Side-chain choices for a minibinder against a cyclic nucleotide-binding domain protein

The target was a cyclic nucleotide-binding domain protein from Bacteroidota, possibly one domain of a longer chain. Its site lay mainly on the C-terminal helices and adjoining loops, where hydrophobic side chains sat among arginines, with a lysine-rich loop also contributing.

Target sequence: MLQDHFAKHITGEAEQIEALCNLFTPLKIKKKDYLLRQGEVCRFEAYITKGLLRTYHIDRNGNEQVLFFGAEDWWVTDFDSFMNQAPSRLYIQALEDSDLLVITPEDKCYAFEHIPITERLFRLMTLRTHIALQRRMIDALSKTAEERYLDFFTQYPHIARRLTNIQIAAYLGVTHEFVSKIRRKLVN

Starting binder, 67 residues: GPTIVVREVTRPSSDGDDTYIEVYVDGEKVWEQPYDPDDPDYDPDYVQYVQDGEPRVVRTADVEYIR

Predicted starting complex, target first:
């Protein structure tokens, strides 16, 4: 899985890819357990081999604001906390039993110093994540809540079928009343 | 029109059993999703699902619902 993920971007570097993969440590996390809590320093960048996680922030009113759902072949981390080794403002929680491959800041530094393809691969991973954030921000600025709701089910049905409706509403930043309104429209 | 059947099913998980709904249209399963009937935002009057890339909603009263 991780080897194949890296191989998508680099041809003919099997030994370097293996060396980089060997710096990752398996981590299993149970459904509902936290990989990261607000105030902790993030010591990992994690590749998801199996499972589903959410990354979220708790606002002033105690409401959970979901930034991402991450599933297989995706990365989960707090880049700000990881890069700066500063307390996170985020929670990362498993929504399913999950299998991760994690790298520490020290091992990532070692990889950058000794494994030449490392910079290319992590640049591409970060770019993929940045594009996802940019798309989410554009949608938030340019689509109605109704459009975002319908588009989520149309574009990501394979994720939606793994989430409860309350988790989807938290991601979209919509209320129960709004969801009920949309459902009444769609039933006819 | 199509025959819609909704089933509540339980599946084992690491913290006990999890509950899902399954949605069948003319005998074919088209959707499934975890649910929690104790969730205060759960709306038992509606079932939403995706079929052929399209979000759809039906009233619970209009389908065969198997608990």
């Amino acid at each position: 899985m991780l080897q194949d993920h890296f191989a998508k971007h680099i041809t003919g570097e099997a030994e370097q890819i293996e060396a980089l993969c060997n710096l990752f440590t398996p981590l299993k996390i149970k459904k509902k357990d936290y990989l990261l809590r607000q105030g902790e320093v993030c010591r990992f960048e994690a590749y998801i081999t199996k499972g589903l996680l959410r990354t979220y922030h708790i606002d002033r009113n105690g409401n959970e604001q979901v930034l991402f759902f991450g599933a297989e072949d995706w990365w989960v981390t707090d880049f700000d906390s990881f890069m700066n080794q500063a307390p996170s403002r985020l929670y990362i929680q498993a929504l399913e039993d999950s299998d991760l491959l994690v790298i520490t800041p020290e091992d990532k530094c070692y990889a950058f110093e000794h494994i030449p393809i490392t910079e290319r691969l992590f640049r591409l991973m970060t770019l993929r994540t940045h594009i996802a954030l940019q798309r989410r921000m554009i949608d938030a600025l340019s689509k109605t809540a109704e459009e975002r709701y319908l588009d989520f089910f149309t574009q990501y049905p394979h994720i939606a079928r793994r989430l409860t409706n309350i988790q989807i509403a938290a991601y979209l930043g919509v209320t129960h009343e709004f969801v009920s309104k949309i459902r009444r429209k769609l039933v006819n | 029109g199509p025959t819609i059947v909704v089933r509540e099913v339980t599946r084992p998980s690491s913290d006990g059993d999890d509950t899902y709904i399954e949605v069948y249209v003319d005998g074919e399963k088209v959707w499934e999703q975890p649910y929690d009937p104790d969730d205060p935002d759960y709306d038992p009057d509606y079932v939403q699902y995706v079929q052929d890339g399209e979000p759809r909603v039906v009233r619970t009263a209009d389908v065969e619902y198997i608990r």

All structures and binding effects described here were computed, not measured. Each candidate introduced substitutions into the parent, meaning the best binder so far.

The first candidate combined p.Glu32Gln in strand 3 with p.Asp39Asn in the following loop. Binder Glu32 had grazed target Arg161, and Asp39 had rested against target Ile166. The variant was predicted to bind about equally, so the parent stayed. Gln32 still grazed Arg161, while Asn39 only brushed Ile166. Neither negative charge seemed essential.

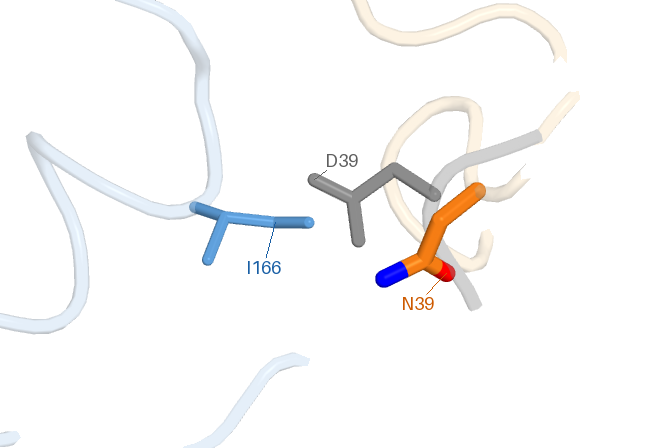
Binder p.Asp39Asn beside target Ile166, with the old side chain gray, the new one orange and target residues blue. Throughout, dashed lines are the polar contacts of just the one model drawn; the text goes by what most predictions agree on, which may be fewer bonds.

Next came p.Asp15Glu in a loop and p.Gln48Ser in strand 4. Asp15 had formed a salt bridge with target Lys32, while Gln48 had touched target Phe153 and hydrogen-bonded to Tyr149, Asn165 and Arg183. Relative to the parent, predicted binding deteriorated. Glu15 lay against target Lys31 without a salt bridge, and Ser48 kept only the Tyr149 bond. Serine was probably too short, though either substitution could have been responsible.

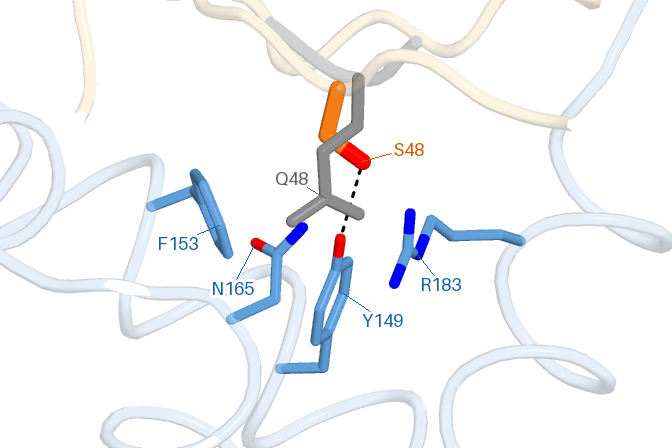
Binder p.Gln48Ser with target Tyr149, Phe153, Asn165 and Arg183.

The substitution p.Asp41Tyr changed a loop residue that had touched target His176 and hydrogen-bonded to it through its own backbone. The variant showed improved binding in the prediction and became the parent. Tyr41 nestled among target Asn165, Ile166, Ala169, Thr175, His176 and Val179. Its hydroxyl bonded to the backbone of Val174, and its own backbone to Arg183. Filling this pocket apparently outweighed a lost hydrogen bond between binder Asp43 and target Ser180.

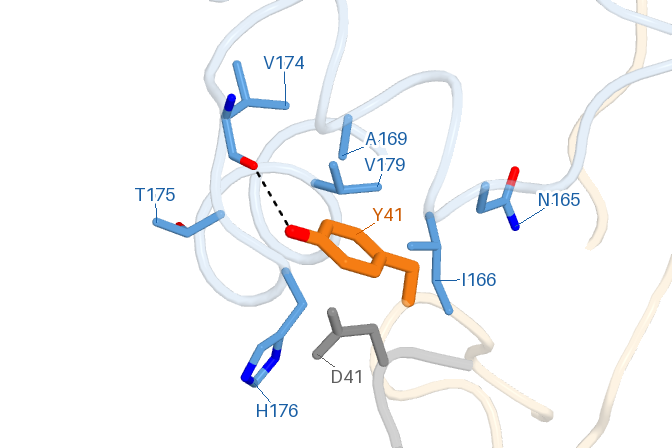
Binder p.Asp41Tyr with target Asn165, Ile166, Ala169, Val174, His176 and Val179.

Then p.Tyr41Leu replaced that ring in the pocket beside target His176. The variant was expected to bind worse. Leucine retained much of the packing but lost target Ala169, Thr175 and the Val174 hydrogen bond, suggesting that tyrosine's reach, its hydroxyl or both mattered.

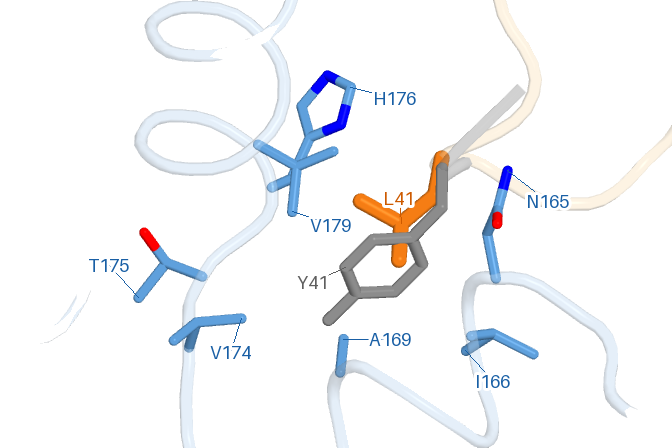
Binder p.Tyr41Leu with target Ala169, Val174, Thr175 and His176.

In strand 3, p.Gln33Glu altered a residue hydrogen-bonded to target Asn165 and the backbone of Leu163. Computed binding deteriorated sharply. Glu33 lost those bonds and only skimmed target Arg161, and binder Tyr41 lost its backbone bond to Arg183. A likely reason was that glutamine can donate a hydrogen bond to a backbone carbonyl, whereas charged glutamate cannot.

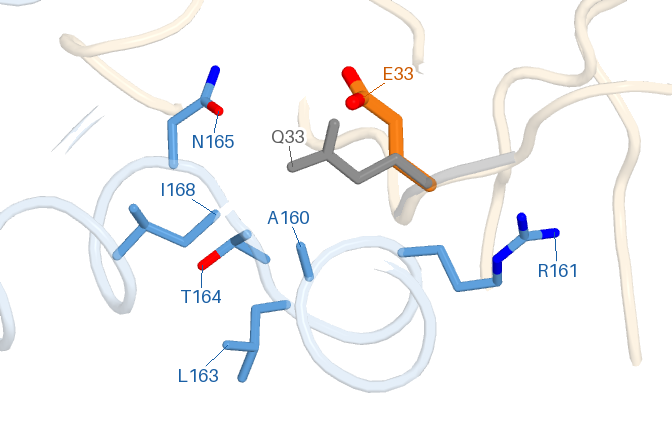
Binder p.Gln33Glu with target Arg161, Leu163 and Asn165.

With p.Gln48Trp, the change fell on a glutamine that, in this parent, leaned on target Tyr149 and hydrogen-bonded to it and Arg183. The variant showed reduced binding in the model. Tryptophan met target Tyr149, Phe153 and Leu186, but this nonpolar contact apparently did not repay the lost hydrogen bonds.

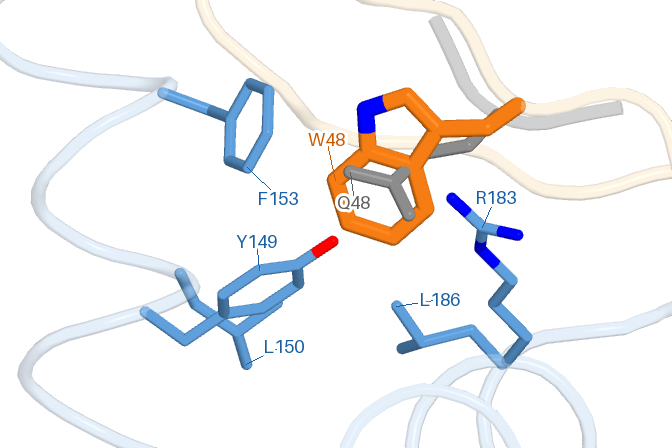
Binder p.Gln48Trp with target Tyr149, Phe153, Arg183 and Leu186.

Another candidate paired p.Val50Ile in strand 4 with p.Arg59Met in strand 5, whose original residues had touched target Phe153 and Val187, respectively. It was predicted to bind worse. Both replacements kept the same partners, so the contacts did not explain the decline.

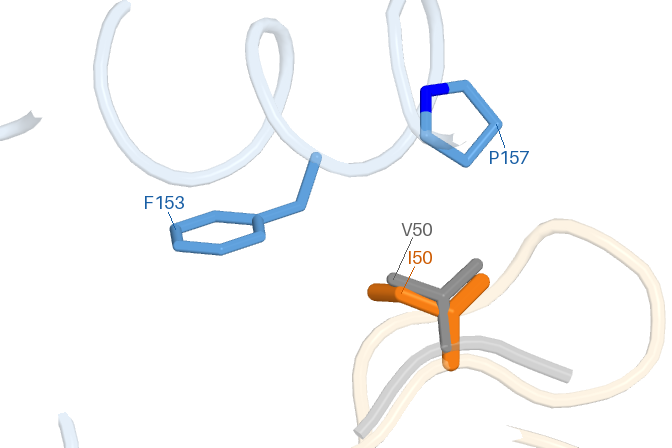
Binder p.Val50Ile with target Phe153 and Pro157.

The pair p.Pro34Gln and p.Pro55Lys followed. Pro34 in strand 3 had lain along target Arg162, Leu163 and Thr164, and Pro55 in strand 5 against Leu150 and Phe153. Modelled binding fell far below the parent's. Gln34 kept Thr164 and made a backbone hydrogen bond with target Arg161, while Lys55 added Tyr149 and Leu186. Losing Pro34's fit or placing a charge among hydrophobic residues could each have been costly.

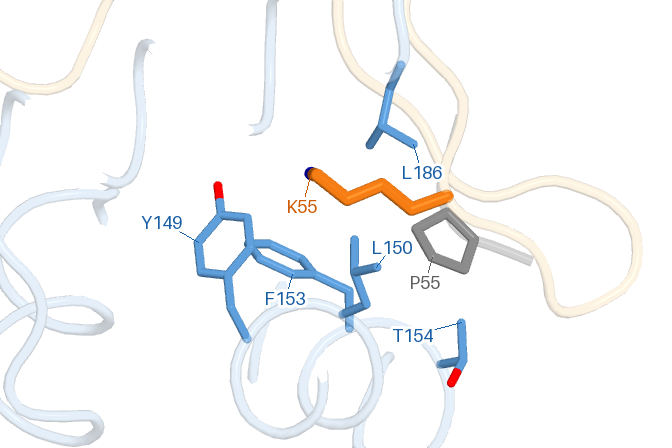
Binder p.Pro55Lys with target Tyr149, Leu150, Phe153 and Leu186.

The next candidate joined p.Tyr20Trp in strand 2 with p.Pro55Val. Tyr20 had made no lasting target contact, and Pro55 had sat against target Leu150 and Phe153. The variant showed improved predicted binding, and both substitutions were carried forward. Trp20 lightly brushed target Arg161 and Arg162, while Val55 kept proline's partners. Valine generally suits a strand better than proline, but neither substitution was tried alone, so the credit remained unassigned.

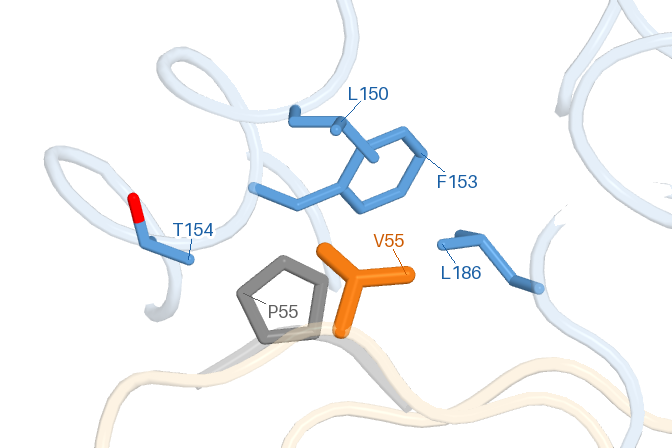
Binder p.Pro55Val with target Leu150, Phe153, Thr154 and Leu186.

On that parent, p.Glu32Asp accompanied p.Gln48Arg. Binder Glu32 had contacted target Arg161, and Gln48 had bonded to Tyr149 and Arg183. The variant was expected to bind less well. Asp32 gained a salt bridge with Arg161, while Arg48 traded glutamine's partners for target Phe153 and a bond to Asn165. That trade, with a positive charge near Arg183, may have outweighed the new bridge.

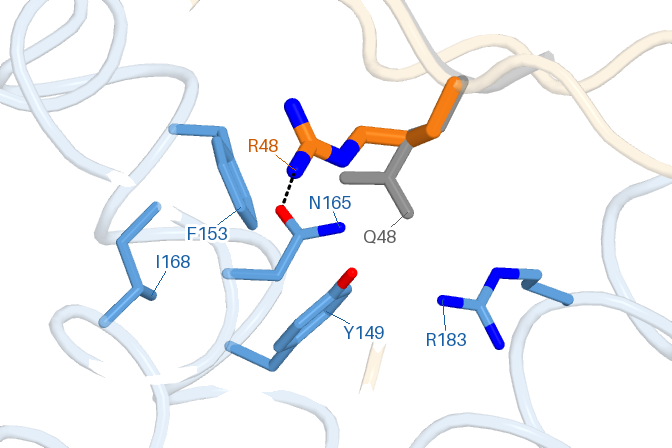
Binder p.Gln48Arg with target Tyr149, Phe153, Asn165 and Arg183.

The substitution p.Trp31Phe changed a strand 3 residue spanning target Phe153, Pro157, Ala160 and Arg161. Against the parent, computed binding weakened. Phenylalanine reached only Arg161, which suggested that this surface needed the breadth of tryptophan's larger ring system.

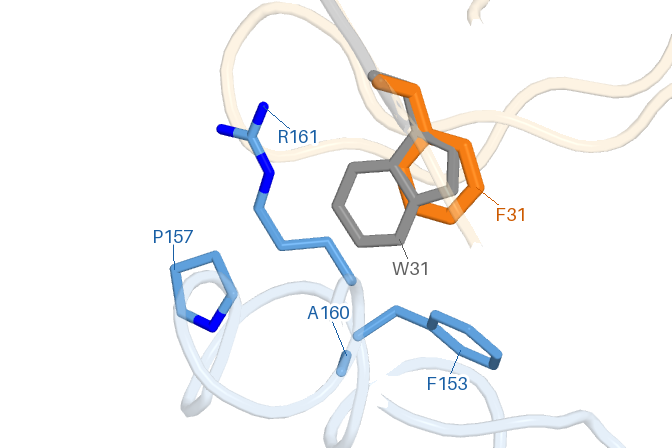
Binder p.Trp31Phe with target Phe153, Pro157, Ala160 and Arg161.

In strand 5, p.Glu54Gln neutralized a residue in glancing contact with target Thr154. The variant showed essentially unchanged binding in the prediction and was not kept. Gln54 touched Thr154 just as lightly, consistent with a peripheral position where charge mattered little.

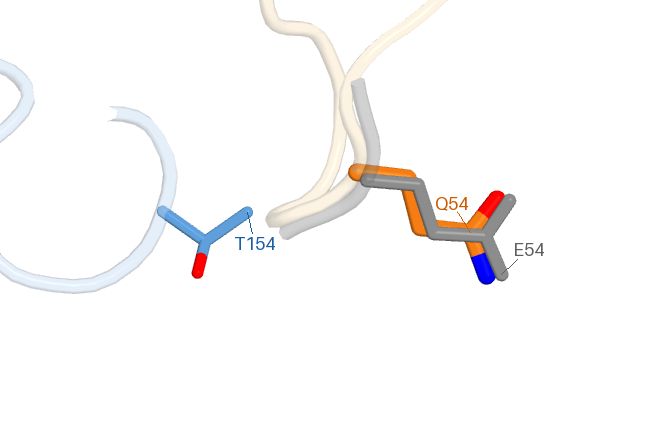
Binder p.Glu54Gln with target Thr154.

Together, p.Val50Leu and p.Val55Leu lengthened valines that had both touched target Phe153, with Val55 also meeting Leu150. The variant was predicted to bind worse. Leu50 added target Thr154 and Pro157, and Leu55 added Tyr149 and Leu186, but binder Gln48 no longer leaned on Tyr149. The leucines may have crowded their neighbors or suited the strands less well.

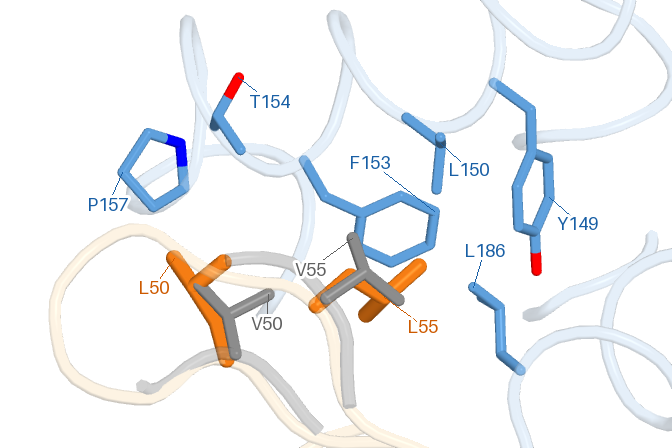
Binder p.Val50Leu and p.Val55Leu with target Tyr149, Leu150, Phe153, Pro157 and Leu186.

Next, p.Ser14Lys was combined with p.Glu32Leu. Binder Ser14, in a loop, had hydrogen-bonded to target Asp97, and binder Glu32 had rested on Arg161. Modelled binding declined from the parent's. Leu32 kept its partner, while Lys14 left Asp97 for target Lys30. The lost bond and the meeting of like charges were plausible causes, though neither substitution was isolated.

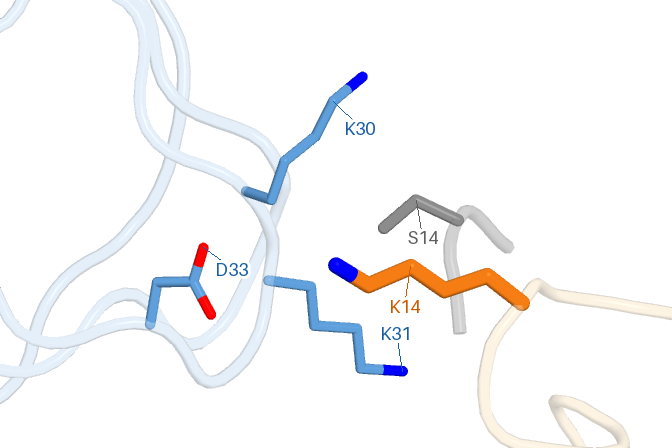
Binder p.Ser14Lys with target Lys30, Lys31 and Asp33, the old binder overlaid on the new pose.

With p.Val55Ser, the residue facing target Leu150 and Phe153 became small and polar. The variant showed greatly reduced predicted binding. Serine made only faint contact with those residues, Thr154 and Leu186, probably leaving the hydrophobic patch poorly covered.

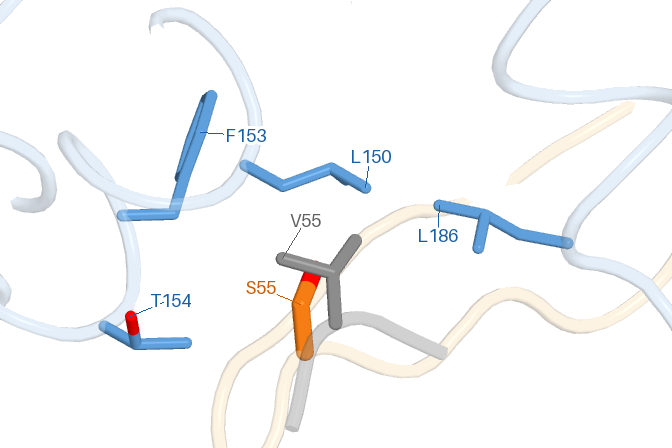
Binder p.Val55Ser with target Leu150, Phe153, Thr154 and Leu186.

Another candidate paired p.Pro40Met with p.Gln48Trp. Loop residue Pro40 had touched target Ile166 and His176, and Gln48 had bonded to Tyr149 and Arg183. The variant was expected to bind far worse. Met40 kept only His176, and Trp48 spread over target Tyr149, Leu150, Phe153, Ile182 and Arg183 without hydrogen bonds. The drop exceeded that for p.Gln48Trp alone, hinting at a cost for replacing proline, although the parents differed.

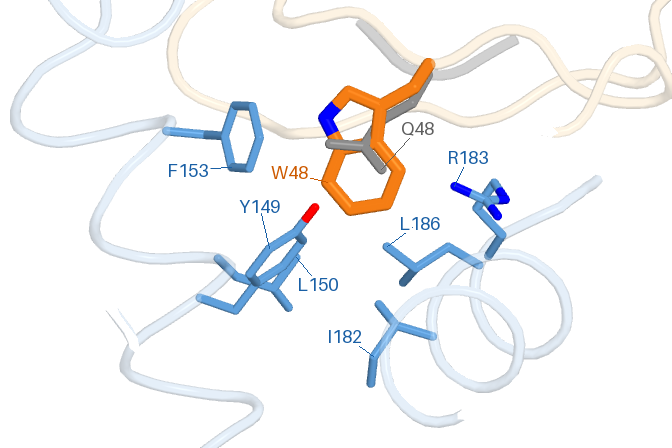
Binder p.Gln48Trp with target Tyr149, Leu150, Phe153, Ile182 and Arg183.

The substitution p.Gln48Pro replaced the same hydrogen-bonding partner of target Tyr149 and Arg183. Predicted binding deteriorated severely. Proline merely rested against Arg183, and binder Tyr41 lost its backbone bond to that residue. Besides removing the side-chain amide, proline may have distorted strand 4.

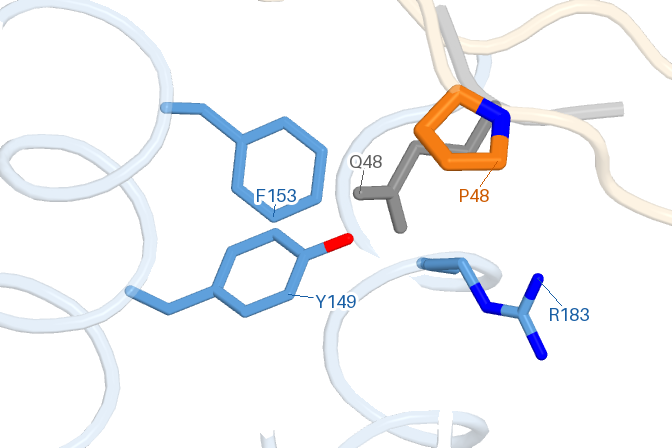
Binder p.Gln48Pro with target Tyr149, Phe153 and Arg183.

The best design overall carried p.Tyr20Trp, p.Asp41Tyr and p.Pro55Val. It was predicted to bind far better than the starting binder, with a confidently modelled interface.

Its sequence: GPTIVVREVTRPSSDGDDTWIEVYVDGEKVWEQPYDPDDPYYDPDYVQYVQDGEVRVVRTADVEYIR

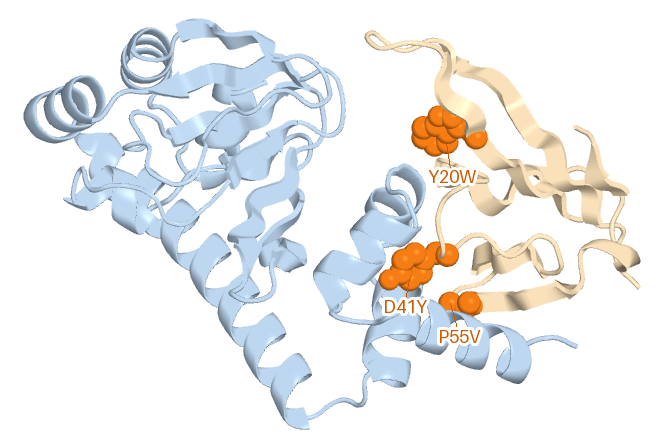
The whole final complex, with the target pale blue, the binder pale orange and the side chains changed from the start as orange spheres.

Taken together, the predictions favored tyrosine at binder position 41, filling the pocket by target His176 and bonding to the Val174 backbone. Around target Phe153, they favored a broad tryptophan at binder position 31 and compact valines at 50 and 55, with the gain from Val55 seen only alongside Trp20. They also favored glutamines at binder positions 33 and 48, the first bonding to target Leu163 and Asn165, the second to Tyr149 and Arg183.

The changes to avoid, by these predictions, were an acid at binder position 33, a smaller ring at 31, leucine at 41 and serine at 55. Every candidate that replaced Gln48 also fared worse, and paired substitutions gave weaker grounds for keeping Ser14, Pro34 and Pro40. Extra bulk was favored where it filled a pocket and added a hydrogen bond, but not where it displaced the bonds of Gln48.